# Side-chain swaps in a minibinder against a Rufibacter STAS/SEC14 protein

The binder covered a mixed surface on its target, a STAS/SEC14 domain-containing protein from Rufibacter: a helical stretch with exposed hydrophobic side chains, and neighbouring loops bearing aromatic and charged ones. Every structure and binding outcome here was predicted by computer, and none was measured.

Target sequence: MPLQERNKKHMDPTYLHFTNSLGRRYCVVRYIKSNQLLNLIWQGTASEESIKEVREGVLQLLRSYPCTAILDDTQKLFHGPSAILFELTEADWNFKVADLGVARIAHVLNPNAEVPGVIPAKHGYPEVGYFTHHMDALEWLNRKSA

Starting binder, 83 residues: SYEAVKKMMLAAGEEPKTKTFKDGDVDVTVTARNNTVTVTLTLGGKTETYAGSVPAMDEPAVEYILPVIKPLVRFFRRKVRKQ

In silico complex, binder last:
């Protein structure tokens, strides 16, 4: 049975939990108000449909809890995405989150991934950074913009 | 040529527009229709297609997408050659 609309297992409005049809939690989304940060933590496998569910859930959450930064942690995602594919496949979503106030997105990839570094913002799009270490991503998200 | 691809993407509408070129040994086909961009790469009989969407096929969107093509070709070439 698909469990596509799993909300708040701990009755906390700042958490979203996403569970696949086998009952496995594949993504947790946490709002960190003090940092104006939305933290996505993936694990296991996620189908294309599951990824779209998370992307839509994030858009909905940002309408209620505006953030300037997204930390997208895919380190534990099997067959994790190539950094190069994010720019193409997520361009529409990146525009939409930027329209909701997000200035920076940090993707934390599998430690063995090749990363292109930081891609400068374009008009209407966020600045996007790719990292293989969680703390490097956090440091970058906390840097003052020029 | 990437300037030809940019011009094609900006002119795209309901009718798909396509540009094909080579990047080294890789055949690159870029197709734009409405707000969707598709990149099809072929090397040595192996073909892969990558797709994305933008809110509108305007100058900012094209400037965001276009720089991705060359790194994508490198990624694809490396993937094929590992086989």
């Amino acid at each position: 049975m698909p469990l596509q609309e799993r909300n708040k297992k701990h009755m906390d409005p700042t958490y979203l939990h996403f569970t696949n049809s086998l009952g496995r939690r594949y993504c947790v989304v946490r709002y960190i108000k003090s940092n104006q940060l939305l933290n996505l933590i993936w694990q296991g496998t996620a189908s294309e449909e599951s990824i779209k569910e998370v992307r839509e859930g994030v858009l909905q959450l940002l309408r209620s809890y505006p953030c300037t930064a997204i930390l997208d942690d895919t380190q534990k995602l099997f067959h994790g995405p190539s950094a190069i594919l994010f720019e193409l496949t997520e361009a529409d979503w990146n525009f939409k989150v930027a329209d909701l106030g997000v200035a920076r997105i940090a993707h934390v990839l599998n430690p063995n991934a090749e990363v292109p570094g930081v891609i400068p913002a374009k008009h209407g799009y966020p600045e996007v950074g790719y990292f293989t270490h969680h703390m490097d991503a956090l440091e970058w998200l906390n840097r003052k913009s020029a | 040529s990437y300037e030809a691809v940019k011009k094609m993407m900006l002119a795209a509408g309901e009718e798909p527009k396509t540009k094909t070129f080579k990047d080294g040994d890789v055949d690159v086909t870029v197709t734009a229709r409405n707000n969707t961009v598709t990149v099809t790469l072929t090397l040595g009989g192996k073909t892969e297609t990558y797709a994305g969407s933008v809110p509108a096929m305007d100058e900012p969107a094209v400037e965001y997408i276009l720089p991705v093509i060359k790194p994508l070709v490198r990624f694809f070439r490396r993937k094929v050659r590992k086989q």

The binder's second helix supplied most of the starting interface, with help from nearby strands and a loop. Each design below made one swap in the binder and was compared with the best design so far.

## Glu63→Asp

Glu63→Asp was likely a wash. Glu63, on the binder's second helix, only grazed target Lys122, and the shorter aspartate did the same. With the charge preserved and little contact at stake, there was probably little to change. Glu63 stayed.

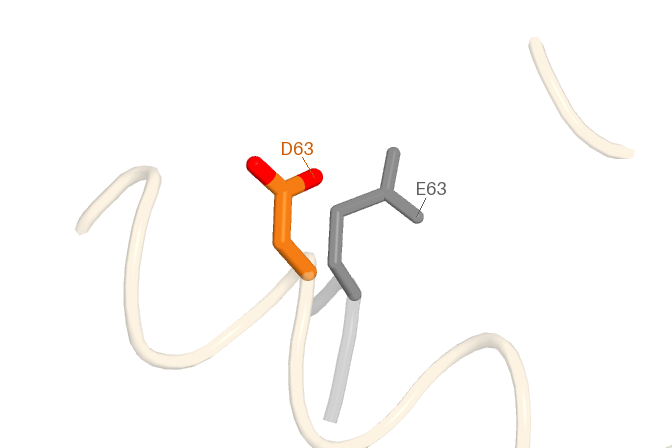
Glu63→Asp, with the old side chain gray and the new one orange; target residues, blue in these close-ups, are too distant to appear here. These views use one predicted model apiece and draw its polar contacts as dashes; the text goes by what most predictions agree on, which may be fewer bonds.

## Tyr50→Arg

The model said Tyr50→Arg weakened the interface. Tyr50, on the fourth strand, had packed against target Leu85, whereas the arginine variant could not be placed reliably. A charged side chain was plausibly a poor substitute for an aromatic ring beside leucine. Tyr50 was kept.

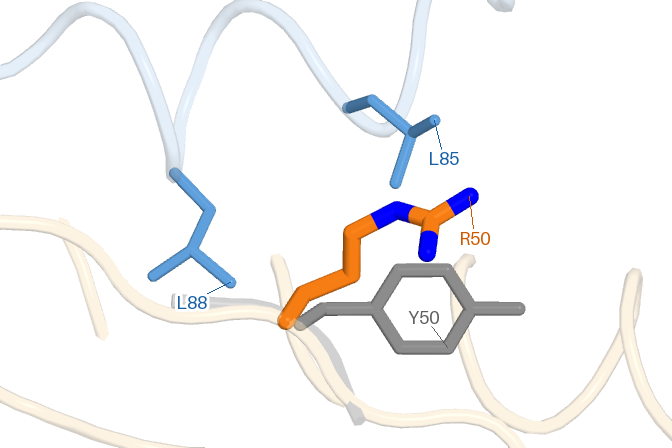
Tyr50→Arg overlaid on the earlier design's pose, with target Leu85 and Leu88.

## Lys19→Arg

The Lys19→Arg change was predicted to be neutral for binding. Neither side chain made lasting contact with the target from this first-strand position, and both carry a positive charge. The swap was not carried forward.

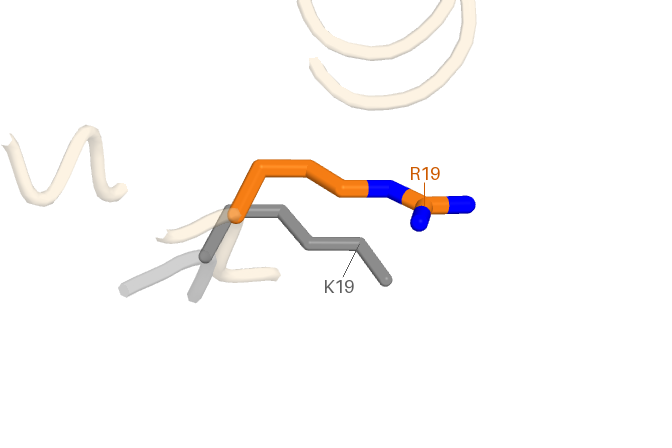
Lys19→Arg, with no target residue near enough to draw.

## Ala61→Val

Ala61→Val was likely a setback. Ala61, early in the second helix, just brushed target Tyr125, and with valine the binding pose became uncertain. Valine is bulkier and less suited to helices than alanine, and either property could have contributed. Alanine remained.

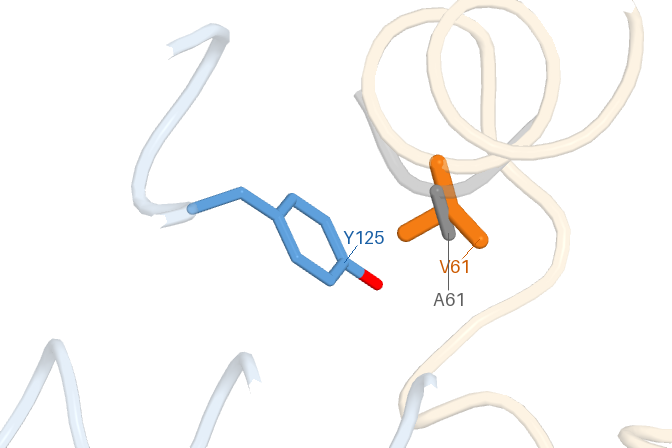
Ala61→Val beside target Tyr125.

## Val54→Tyr

The model said Val54→Tyr left binding about as it was. The loop valine had lightly touched target Ala91, Asp92 and Tyr125. Tyrosine packed on Ala91 and hydrogen-bonded to the backbone of target Glu87.

Elsewhere, binder Val39 and Ala61 gained packing on target Leu88 and Tyr125 respectively, and binder Glu63 formed a salt bridge with target Lys122. However, binder Tyr64 lost target Ala91 and binder Leu72 lost target Ile84. Gains and losses may have cancelled, and Val54 stayed.

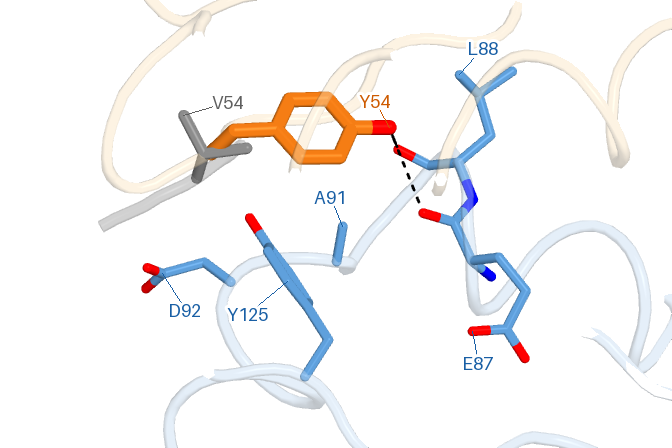
Val54→Tyr with target Glu87, Leu88, Ala91, Asp92 and Tyr125.

## Arg78→His

The Arg78→His change came out roughly neutral for predicted binding. Arg78, late in the second helix, had formed a salt bridge with target Glu114. The histidine variant had no dependable pose, so contacts could not explain the tie, and it was weak evidence that the bridge was dispensable. Arginine was retained.

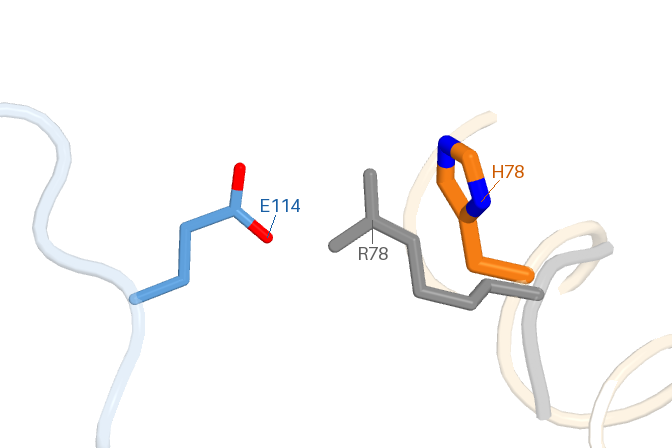
Arg78→His near target Glu114.

## Ile65→Pro

Ile65→Pro was likely a step backward. Ile65 had packed against target Leu88, and the proline variant's position on the target was unclear. Proline lacks the backbone hydrogen that a helix uses for hydrogen bonding, so it may have distorted the second helix as well as removing a hydrophobic contact. Ile65 stayed.

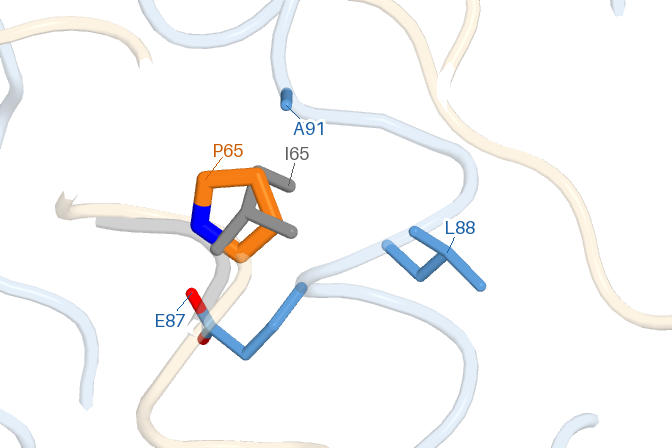
Ile65→Pro overlaid on the earlier design's pose, with target Glu87, Leu88 and Ala91.

## Val68→Tyr

The model said Val68→Tyr strengthened the interface. From the middle of the second helix, valine had rested against target Glu87. Tyrosine reached Ile119 and Tyr130 on the target's strands, where an aliphatic side chain and another ring offered suitable partners. That packing apparently outweighed the loss of contact between binder Leu72 and target Ile84. This became the best design so far.

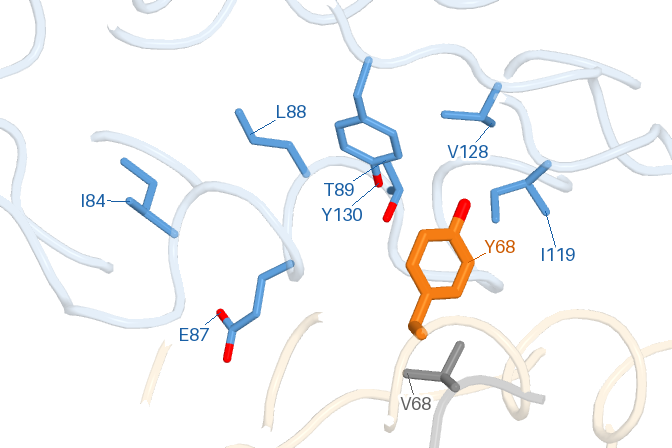
Val68→Tyr among target residues including Glu87, Ile119, Val128 and Tyr130.

## Ala61→Leu

The Ala61→Leu change was predicted to hurt binding badly. Alanine had sat just within reach of target Tyr125, while leucine left the complex without a trustworthy pose. Leucine is comfortable in helices, so crowding was a better shared explanation for this and the valine result than helix preference. The swap was dropped.

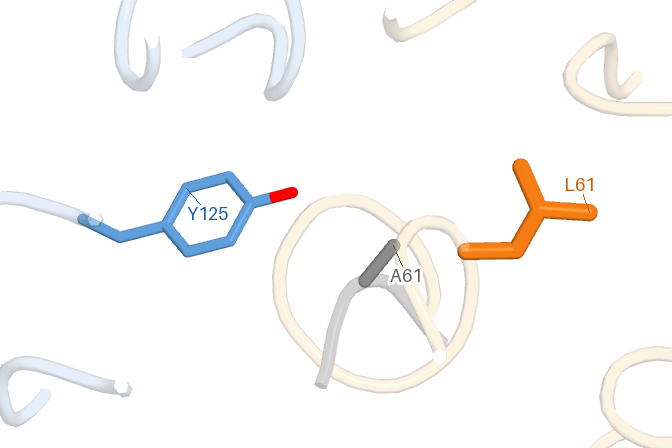
Ala61→Leu overlaid on the earlier design's pose, with target Tyr125.

## Ser53→Asn

Ser53→Asn likely made little difference. Ser53, on the fourth strand, formed a backbone-to-backbone hydrogen bond with target Asp92. Asparagine kept it and added a backbone bond to target Ala91, while binder Ile65 lost its packing on Ala91. A link made through the main chain probably depended little on the side chain. Serine stayed.

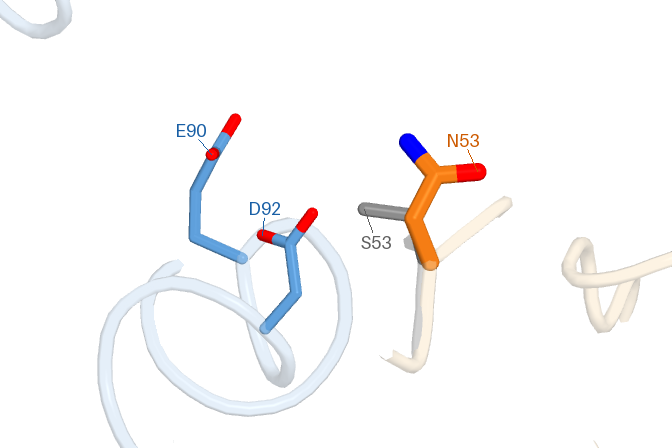
Ser53→Asn with target Glu90 and Asp92.

## Pro71→Tyr

The model said Pro71→Tyr improved the interface. In the best design so far, this second-helix proline packed on target Pro116. Tyrosine kept that contact, added target Ile84 and Val115, and hydrogen-bonded to the backbone of target Glu114, although binder Ile65 lost contact with target Ala91. The ring probably covered more hydrophobic surface, and removing proline may also have steadied the helix. Tyr71 was carried forward with Tyr68.

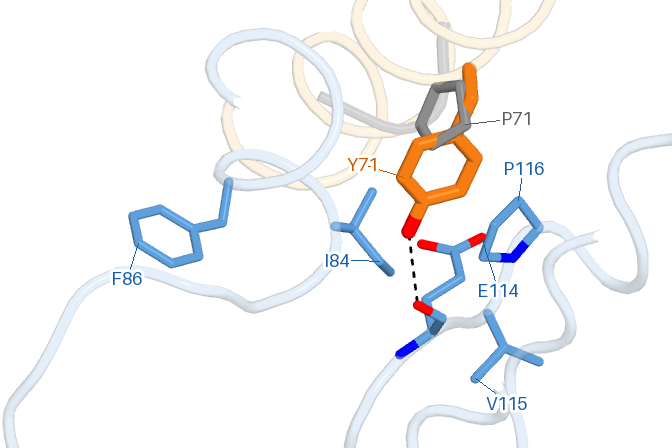
Pro71→Tyr with target Ile84, Phe86, Glu114, Val115 and Pro116.

## Pro67→Asp

The Pro67→Asp change was predicted to help binding greatly. Proline, also in the second helix, had only skimmed target Ile119. Aspartate packed on target Pro120 and formed a salt bridge with target Lys122, a pairing of opposite charges that plausibly drove the gain.

The surrounding interface shifted too. Binder Pro60 and Ala61 gained packing on target His123 and Tyr125 respectively, and binder Tyr68 hydrogen-bonded to target Tyr130. Binder Pro55 lost target Tyr125, and binder Tyr71 gave up target Pro116 and its bond to the Glu114 backbone. Asp67 joined the two new tyrosines in the best design so far.

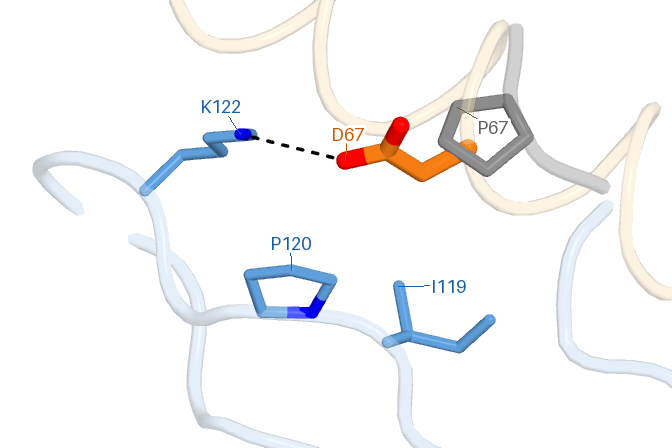
Pro67→Asp with target Ile119, Pro120 and Lys122.

## Ala61→Val with Asp67 in place

Ala61→Val was likely a severe setback in this setting. Alanine now packed directly on target Tyr125, and valine again gave no reliable pose. The closer fit may have left even less room for a branched side chain, consistent with the larger penalty. Ala61 was kept.

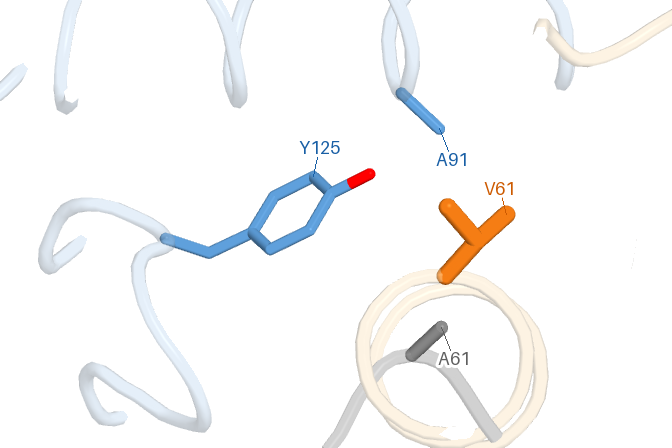
Ala61→Val with target Ala91 and Tyr125.

## Val54→Tyr with Asp67 in place

The model said Val54→Tyr now weakened the interface sharply. Valine had again been in only light contact with target Ala91, Asp92 and Tyr125, and tyrosine packed on target Leu88 and Ala91. But binder Tyr68 lost its packing on target Tyr130, and binder Tyr71 lost both its packing on target Val115 and its hydrogen bond to that residue's backbone.

The added bulk may have nudged the second helix away from contacts that had not existed when the same swap was neutral. Val54 remained.

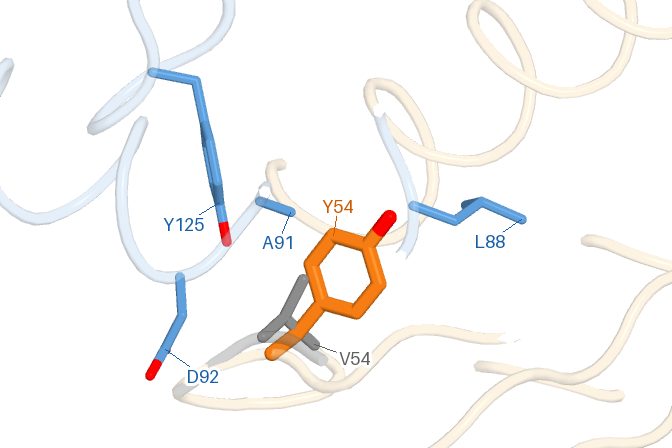
Val54→Tyr with target Leu88, Ala91, Asp92 and Tyr125.

## Tyr64→Glu

The Tyr64→Glu change was expected to damage binding heavily. From the second helix, Tyr64 had packed on target Ile119, Lys122 and Tyr125 and hydrogen-bonded to target Asn94 and the Pro126 backbone. The glutamate variant had no well-defined pose. Even with a lysine nearby, an acid probably could not replace the ring's broad packing and the reach of its hydroxyl. Tyr64 stayed.

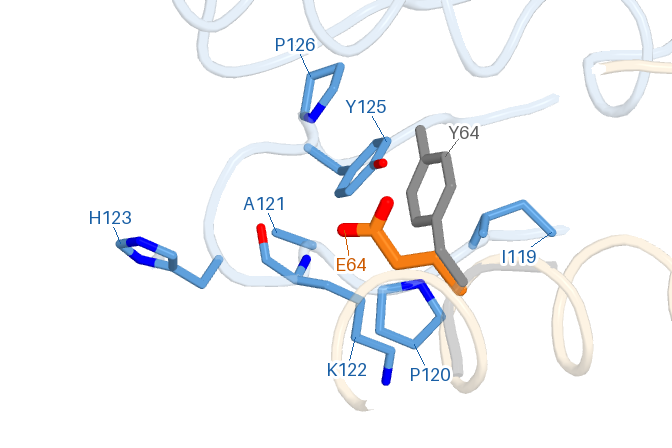
Tyr64→Glu overlaid on the earlier design's pose, with target residues including Ile119, Lys122, Tyr125 and Pro126.

## Asp67→Phe

Asp67→Phe was likely a major loss. Phenylalanine kept the packing on target Pro120 and added target Ile119, but could not form the salt bridge with target Lys122. Binder Tyr71 and Phe75 picked up target Pro116 and Glu114 respectively, while binder Ala61, Glu63 and Tyr64 lost packing on target Tyr125, Lys122 and Ile119, in that order.

Since phenylalanine also avoids a helical proline, the result suggested that aspartate's charge or compact size mattered beyond simply removing proline. Asp67 was retained.

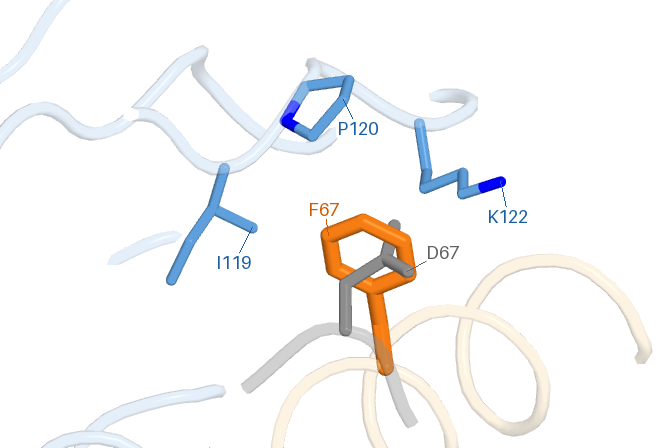
Asp67→Phe with target Ile119, Pro120 and Lys122.

## What this target wants from a binder

The best design overall carried Pro67→Asp/Val68→Tyr/Pro71→Tyr. It was predicted to bind far better than the start, with a confidently modelled interface.

Final binder: SYEAVKKMMLAAGEEPKTKTFKDGDVDVTVTARNNTVTVTLTLGGKTETYAGSVPAMDEPAVEYILDYIKYLVRFFRRKVRKQ

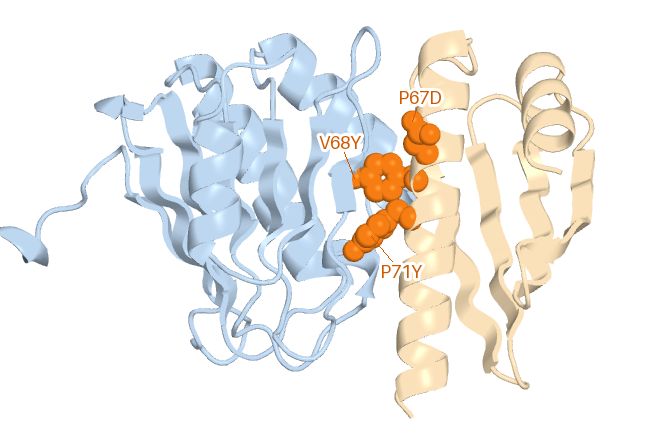
The whole final complex, with the target pale blue, the binder pale orange and the side chains that differ from the start as orange spheres.

The predictions favored a binder helix presenting tyrosines at positions 64, 68 and 71. In the final model all of them packed on target Ile119, and each paired ring packing with hydrogen bonding: Tyr64 around target Tyr125 and Asn94, Tyr68 against target Tyr130, and Tyr71 around target Phe86 and Val115. Beside them, the predictions preferred a short acid at binder position 67, facing target Lys122, and a small alanine at 61, against target Tyr125.

Hydrophobic binder residues supported this core, with Ile65 and Leu72 on target Leu88, Pro55 on target Phe95 and Phe75 on target Phe86. Binder Ser53 supplied a backbone link to target Asp92. Binder Arg78 and Lys82 formed salt bridges with target Glu114, though their value was not established. Conservative swaps at binder positions 19, 53 and 63 made little predicted difference.

The predictions argued against proline at binder positions 65, 67 and 71, extra bulk at 61, arginine at 50, glutamate at 64 and phenylalanine at 67. They also disfavored tyrosine at 54 once the helix had gained its new contacts, so a swap tolerated in one design needed checking again in the next.